The starting design is a 77-residue helical minibinder whose target is a TetR-like C-terminal domain-containing protein from Bacillota. It lays its first helix across a largely hydrophobic face of the target, while its second helix touches one edge.

Target: MNVVNYVKQNSYFLNCIYDSVDRDELKRFFYKYFIGITEKIINECADDSNVNLTNDFKYFLCNFYTEALTGMLIDLFQNPDKYNQNTMFGYFSIILKSSLPDVIQAQQK

Starting design: SLSRDTRINIFLFYMIRFAIQVVAEYAIESGDEETIETVKKKAEGQLKNVEKEYKKEPSEELKELIEDLKEVIKELN

Structure prediction before any mutation:
Amino acid sequence: MNVVNYVKQNSYFLNCIYDSVDRDELKRFFYKYFIGITEKIINECADDSNVNLTNDFKYFLCNFYTEALTGMLIDLFQNPDKYNQNTMFGYFSIILKSSLPDVIQAQQK
Amino acid sequence: SLSRDTRINIFLFYMIRFAIQVVAEYAIESGDEETIETVKKKAEGQLKNVEKEYKKEPSEELKELIEDLKEVIKELN
């Protein structure tokens, strides 16, 4: 299912939850989509390093990056004057490129 | 095949592309004109970022992202 159709099928739900005081439902909606994409890049990086991640560590790592990105992306749009989009993505890029290969290899120890 | 650095950039582009779509759908459906303008500016900025990456290392993933961003910008007009 492509992104446009997925989001439009949930339009009423999003309209109800976007501005809610409790951001948990919005975070769950983002998380549900993001977790698969995050797992894909983690699997690709593990394959590049010839490492088989344990299921427990992969789950934790996917969750760790997904939670961080979800929270920051929601804030980017709900607090637009607080964040510079290019700076935030630049820092995330540095963090992922520097940390992801190293944490994958560290499990092997 | 694509470099690891480019695949990480594409991953991040997918994330913000999804966020742009969610916010755009909310803003249009609710009639939130301030949010429409905000998400349009962010989508236009992101389109330039993806276009820069495409020039550096072309790929079908980046081409699709460019097309998707252009479509959501049209929807926000």

All structures here are computed, and so is every verdict on whether binding rises, falls or holds; nothing is measured. Each candidate is built on the running best and compared with it.

## Candidate 1: I8W/L12M

On the binder's first helix, Ile8 touches the target's Ile41, Leu96 and Lys97, and Leu12 sits among its Leu69, Phe89, Phe92, Ser93 and Leu96. Is I8W/L12M predicted to make a weaker binder?

Result: Yes, much weaker. No reliable binding pose emerges. Tryptophan may be too bulky here, but either mutation could be responsible.

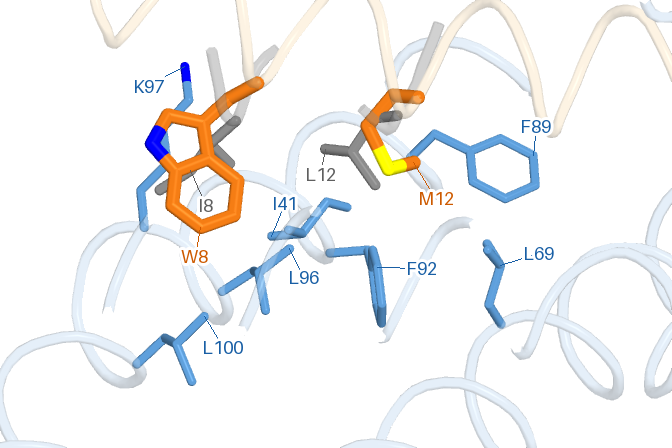
I8W/L12M near the target's Ile41, Phe89 and Leu96, with old side chains gray, new ones orange and target residues blue. Dashes in these pictures mark polar contacts in a single prediction; a bond that most other predictions lack is treated as absent in the text.

## Candidate 2: F11L

The binder's Phe11, also on the first helix, rests against the target's Ile37, Thr38, Ile41, Leu69 and Leu96. Does F11L compromise predicted binding?

Result: Yes, it does. Leucine keeps the target's Ile37 and Ile41 and meets Lys40, but misses Thr38, Leu69 and Leu96. It probably gives up deep packing with little in return.

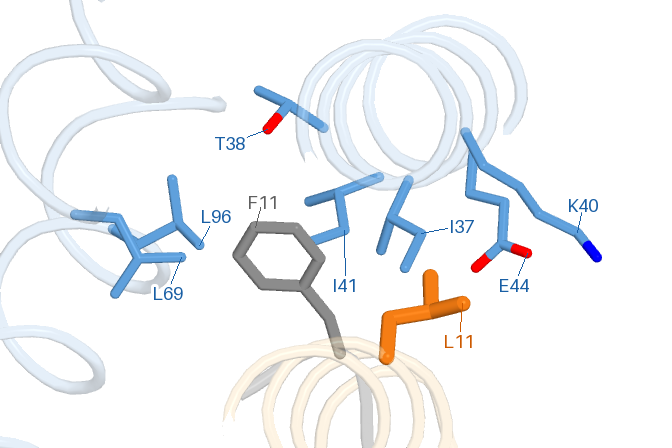
F11L beside the target's Ile37, Ile41, Leu69 and Leu96.

## Candidate 3: S30T

Ser30, late in the binder's first helix, only grazes the target's Asn15. Would S30T be expected to bind more strongly or more weakly?

Result: More weakly, it seems. Threonine makes the same faint contact, which explains little. Elsewhere, the binder's Val23 loses the target's Tyr18, and its Glu25 loses a hydrogen bond to the target's Ser11.

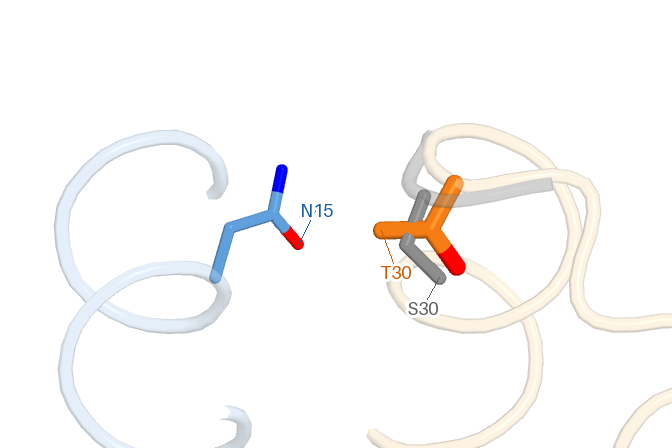
S30T beside the target's Asn15.

## Candidate 4: L12Q

The binder's Leu12 nestles among the target's Leu69, Phe89, Phe92 and Leu96. Pick the word for L12Q's predicted binding: stronger or weaker?

Result: Weaker, by a wide margin. The binder has no dependable placement. Burying a polar amide among these greasy side chains is probably costly.

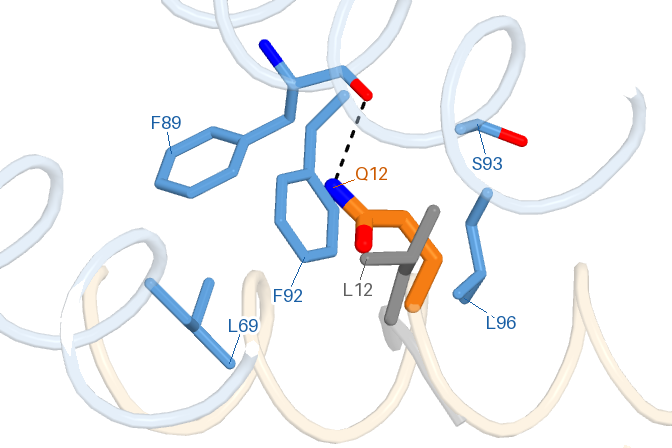
L12Q among the target's Leu69, Phe89, Phe92 and Leu96.

## Candidate 5: F18L/Q21Y

Midway along the binder's first helix, Phe18 meets the target's Val3, Val7 and an aromatic cluster of Tyr6, Phe29, Phe30, Tyr33 and Phe34. The binder's Gln21 lies on the target's Val3, Val4 and Val7. With F18L/Q21Y, is modelled binding tightened or loosened?

Result: Greatly loosened, with no convincing pose. Leucine may underfill the cluster, or tyrosine may crowd the valines.

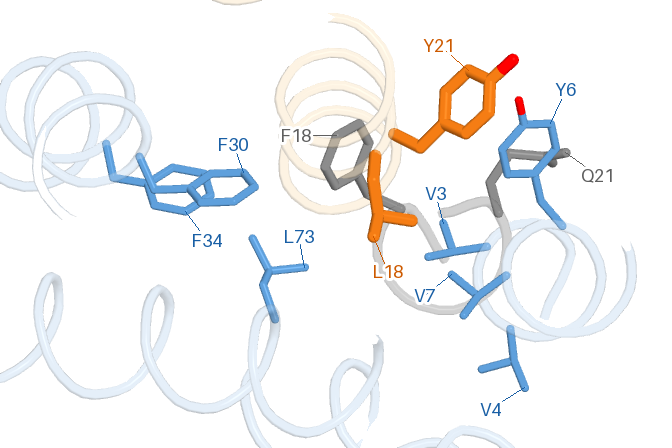
F18L/Q21Y near the target's Val3, Tyr6, Val7, Phe30 and Phe34.

## Candidate 6: R17D/F18V

The binder's Arg17 touches the target's Val3, next to where Phe18 enters the aromatic cluster. Is R17D/F18V predicted to make a weaker binder?

Result: Yes, far weaker. Its position on the target is unresolved. Valine likely leaves a gap, though the charge reversal could also contribute.

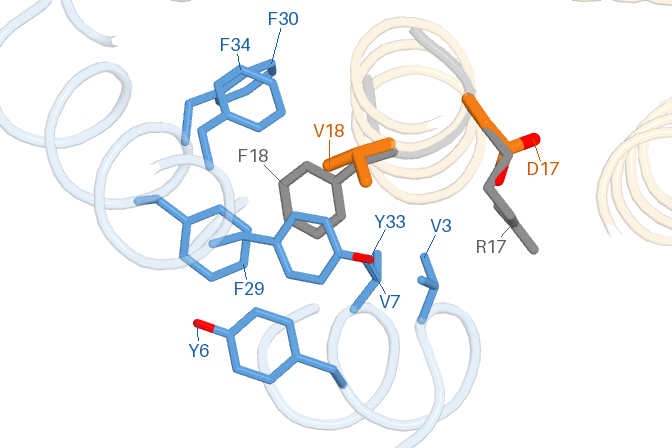
R17D/F18V laid onto the earlier design's pose, with the target's Val3, Tyr6, Phe30 and Phe34.

## Candidate 7: F11R/V23N

The binder's Phe11 reaches past the target's Ile37 and Ile41 to Leu69 and Leu96. Further along the helix, Val23 touches the target's Tyr18 and Phe77. Does F11R/V23N compromise predicted binding?

Result: No, it's an improvement, and becomes the running best. Arg11 lies along the target's Ile37, Lys40 and Ile41 and forms a salt bridge with Glu44, despite Lys40's like charge. Asn23 hydrogen-bonds to the target's Tyr18 and still touches Phe77. Both plausibly add polar pairing while retaining some packing, but this comparison cannot divide the credit.

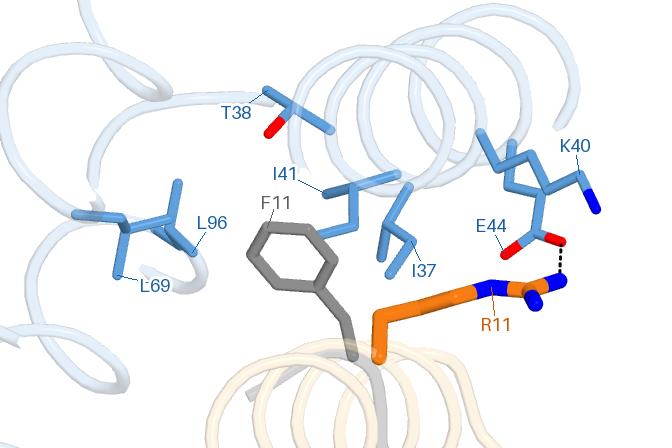
F11R beside the target's Ile37, Lys40, Ile41 and Glu44.

## Candidate 8: K42R

On the binder's second helix, Lys42 leans on the target's Leu76, Phe77 and Gln85, with a backbone hydrogen bond to Gln85. Would K42R be expected to bind more strongly or more weakly?

Result: More weakly, it seems. Arginine adds a hydrogen bond to the backbone of the target's Leu76, but packing against Gln85 goes, and the binder's Val39 loses the target's Phe77. The broader tip may fit this edge less well.

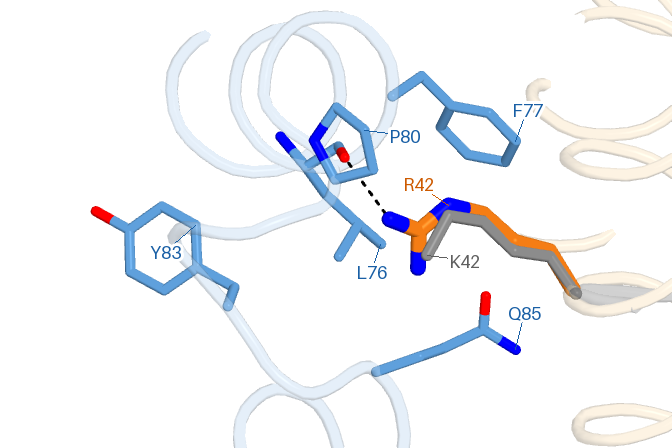
K42R near the target's Leu76, Phe77 and Gln85.

## Candidate 9: R4M/I16M

In the running best, Arg4, early in the first helix, hydrogen-bonds to the backbone of the target's Lys97, and Ile16 touches the target's Phe89. Is predicted binding stronger or weaker with R4M/I16M?

Result: Neither; about equal, so the mutations are not kept. Met4 meets the target's Glu44, Cys45 and Asp48, and Met16 its Leu76, Phe77 and Gln85. The binder's Arg7 loses its salt bridge to Glu44, so gains and losses may cancel.

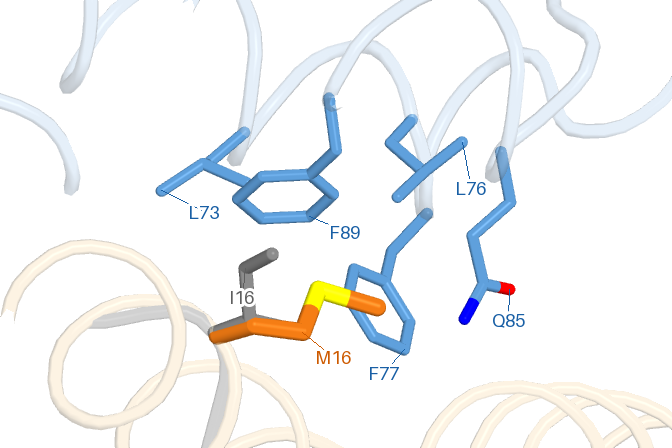
I16M among the target's Leu76, Phe77, Gln85 and Phe89.

## Candidate 10: N23G

The binder's Asn23 hydrogen-bonds to the target's Tyr18 and rests on Phe77. With N23G, is modelled binding tightened or loosened?

Result: Sharply loosened, by the look of it. Glycine scarcely reaches either ring. The lost contacts likely matter, and glycine also tends to destabilize helices.

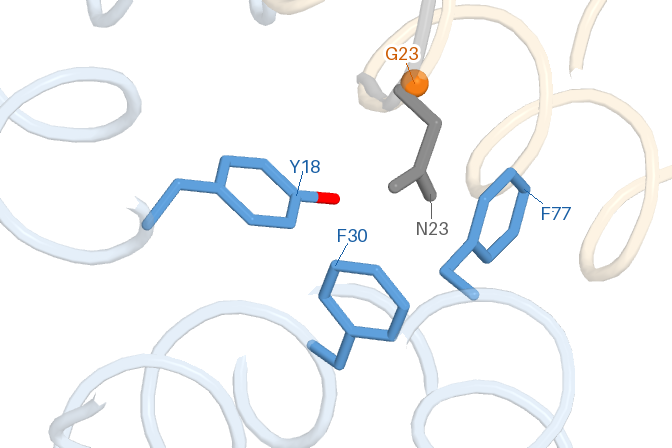
N23G near the target's Tyr18, Phe30 and Phe77.

## Candidate 11: L12G

The binder's Leu12 now contacts the target's Leu69, Phe89, Ser93 and Leu96. Is L12G predicted to make a weaker binder?

Result: Yes, much weaker, with no trustworthy pose. Together with L12Q, this suggests the pocket needs hydrophobic bulk.

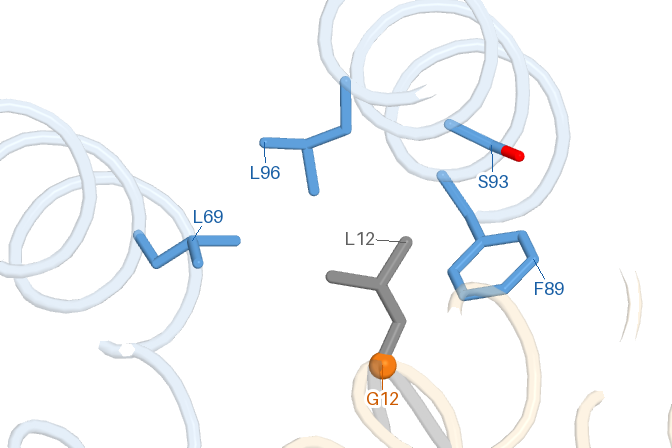
L12G laid onto the earlier design's pose, with the target's Leu69, Phe89, Ser93 and Leu96.

## Candidate 12: R11F

The binder's Arg11 runs along the target's Ile37, Lys40 and Ile41 and pairs with Glu44. Does R11F, which restores the starting residue, compromise predicted binding?

Result: Yes, severely. No pose can be assigned with confidence. This isolates Arg11 as important when Asn23 is present, perhaps through its salt bridge. The contacts don't explain why phenylalanine was workable in the starting design.

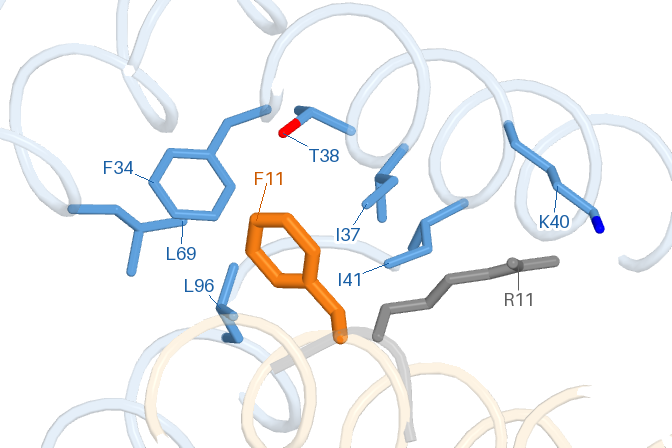
R11F near the target's Ile37, Lys40, Ile41 and Leu96.

## Candidate 13: D5E/R11Y

The binder's Asp5, early in the first helix, touches the target's Lys97, while Arg11 pairs with the target's Glu44. Would D5E/R11Y be expected to bind more strongly or more weakly?

Result: Far more weakly, it seems. Glu5 forms a salt bridge with the target's Lys97, and Tyr11 reaches its Leu69, Phe92 and Leu96 and hydrogen-bonds to Thr38. But the pose shifts, and the binder's Leu12 loses Leu69 and Leu96. The ring may displace its neighbor, though the two mutations are not separated.

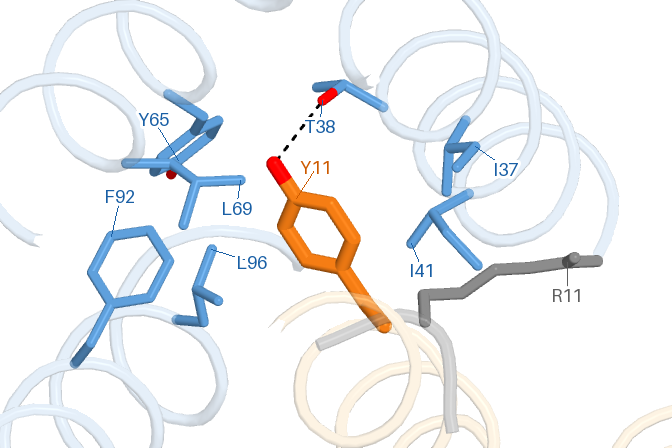
R11Y among the target's Thr38, Leu69, Phe92 and Leu96.

## Candidate 14: F18R/K42G

The binder's Phe18 fills the target's aromatic cluster, and Lys42 lies against the target's Leu76, Phe77 and Gln85. Pick the word for F18R/K42G's predicted binding: stronger or weaker?

Result: Much weaker, and no credible pose is found. Burying a charge and stripping away the lysine's packing are both plausible causes.

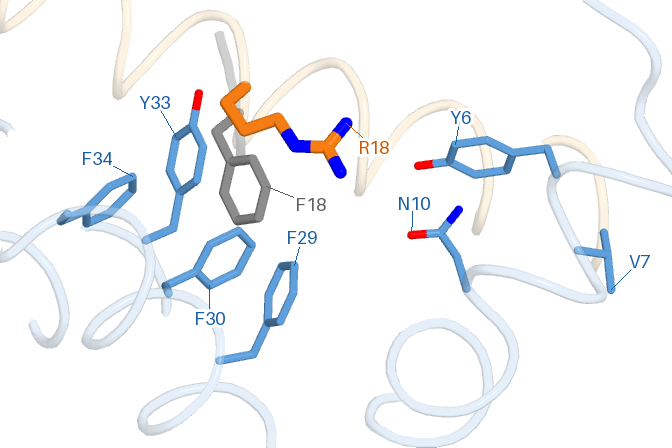
F18R amid the target's Tyr6, Phe29, Phe30, Tyr33 and Phe34.

## Candidate 15: N23G/K42Q

The binder's Asn23 contacts the target's Tyr18 and Phe77, and Lys42 contacts its Leu76, Phe77 and Gln85. With N23G/K42Q, is modelled binding tightened or loosened?

Result: Greatly loosened. Gly23 hardly meets its former partners, and Gln42 only brushes the target's Gln85. N23G alone already causes a large drop, so glutamine's share is unknown.

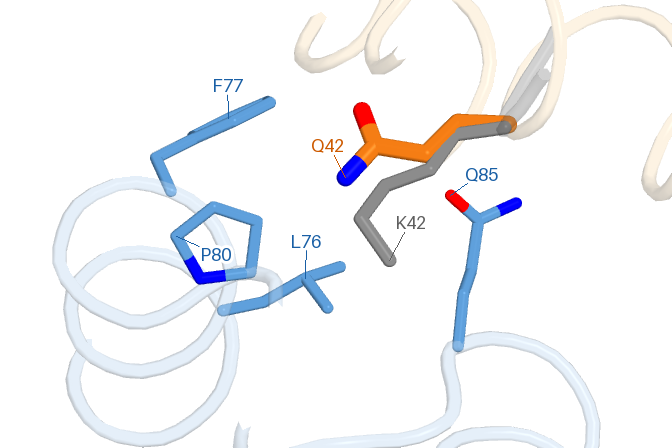
K42Q near the target's Leu76, Phe77, Pro80 and Gln85.

## Candidate 16: Q46I

Gln46, on the binder's second helix, hydrogen-bonds to the target's Gln85. Is Q46I predicted to make a weaker binder?

Result: No, a stronger one, and it becomes the running best. Isoleucine packs against the target's Gln85, and the binder's Lys42 trades its hydrogen bond with Gln85 for one to the backbone of the target's Pro80. An exposed hydrogen bond competes with water, so nonpolar contact may be worth more here.

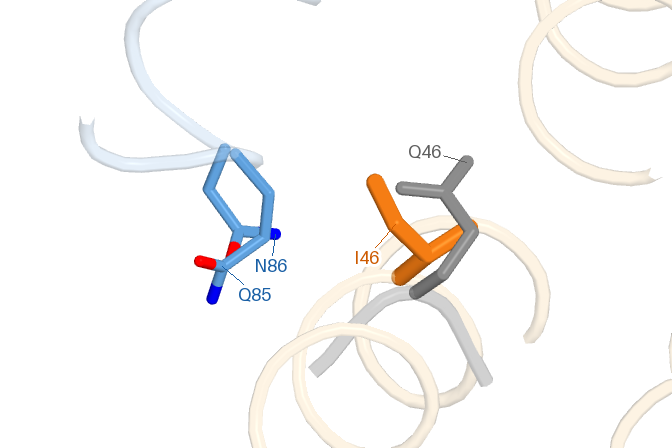
Q46I beside the target's Gln85 and Asn86.

## Candidate 17: F18H/N49L

The binder's Phe18 spans the target's Val3, Val7 and aromatic cluster, while Asn49, on the second helix, touches the target's Phe89. Does F18H/N49L compromise predicted binding?

Result: Yes, badly. His18 keeps the target's Tyr6, Phe30, Tyr33 and Phe34 but loses Val3, Val7 and Phe29. Leu49 touches the target's Asn86 and Phe89. The smaller, more polar ring is the likelier cause, though it is not tested alone.

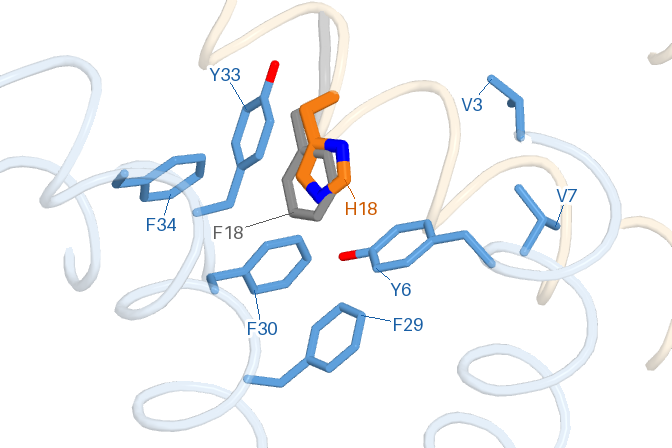
F18H among the target's Val3, Val7, Phe29, Phe30 and Phe34.

## Candidate 18: R4V

The binder's Arg4 now rests on the target's Cys45. Would R4V be expected to bind more strongly or more weakly?

Result: Neither; it seems equivalent, and Arg4 stays. Valine touches the target's Cys45 and Asp48, while the binder's Arg7 loses its salt bridge to Asp48. This peripheral position appears tolerant.

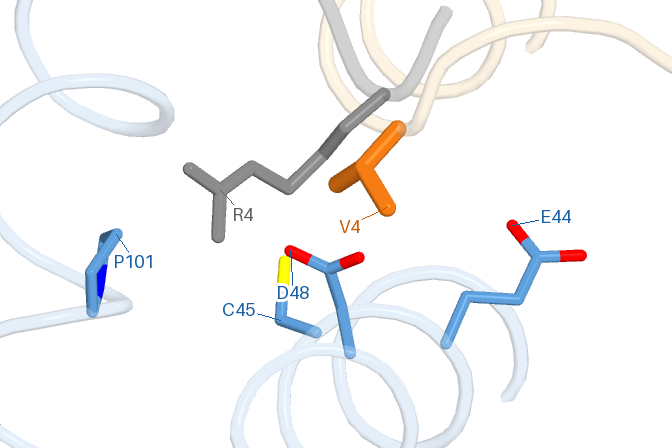
R4V near the target's Glu44, Cys45 and Asp48.

## Candidate 19: R11I/V39M

The binder's Arg11 pairs with the target's Glu44, and Val39, on the second helix, touches the target's Phe77. Is predicted binding stronger or weaker with R11I/V39M?

Result: Far weaker, with no settled pose. Isoleucine cannot make the salt bridge, which fits the other replacements of Arg11, but methionine may share the blame.

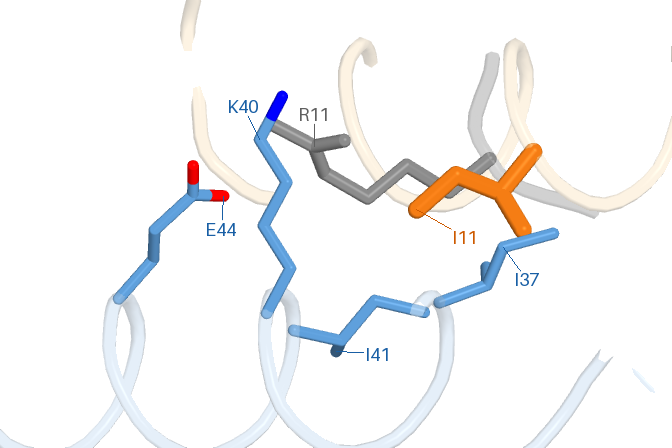
R11I beside the target's Ile37, Lys40, Ile41 and Glu44.

## What this target wants

The best design overall carries F11R/V23N/Q46I. It is predicted to bind far better than the starting design, with a confidently modelled interface.

Final design: SLSRDTRINIRLFYMIRFAIQVNAEYAIESGDEETIETVKKKAEGILKNVEKEYKKEPSEELKELIEDLKEVIKELN

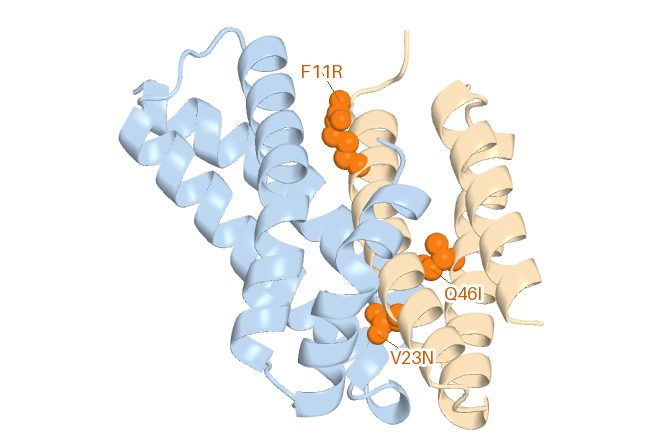
The whole final complex, with the target pale blue, the binder pale orange and side chains that differ from the start as orange spheres.

The predictions favor two hydrophobic anchors on the binder's first helix: Leu12 against the target's Phe89, Phe92 and Leu96, and Phe18 in the aromatic cluster. The case for Leu12 is firmer, since Phe18 only ever changes alongside another residue.

Flanking these, they favor side chains that combine packing with a polar partner: Arg11 reaching the target's Glu44, and Asn23 meeting its Tyr18. On the second helix, they prefer lysine to arginine at 42, and isoleucine to glutamine at 46, against the target's Gln85. Position 4 looks flexible.

They disfavor small or polar replacements at the anchors, glycine at 23, threonine at 30, and trading Arg11 for an aromatic or aliphatic side chain, even one that makes more contacts.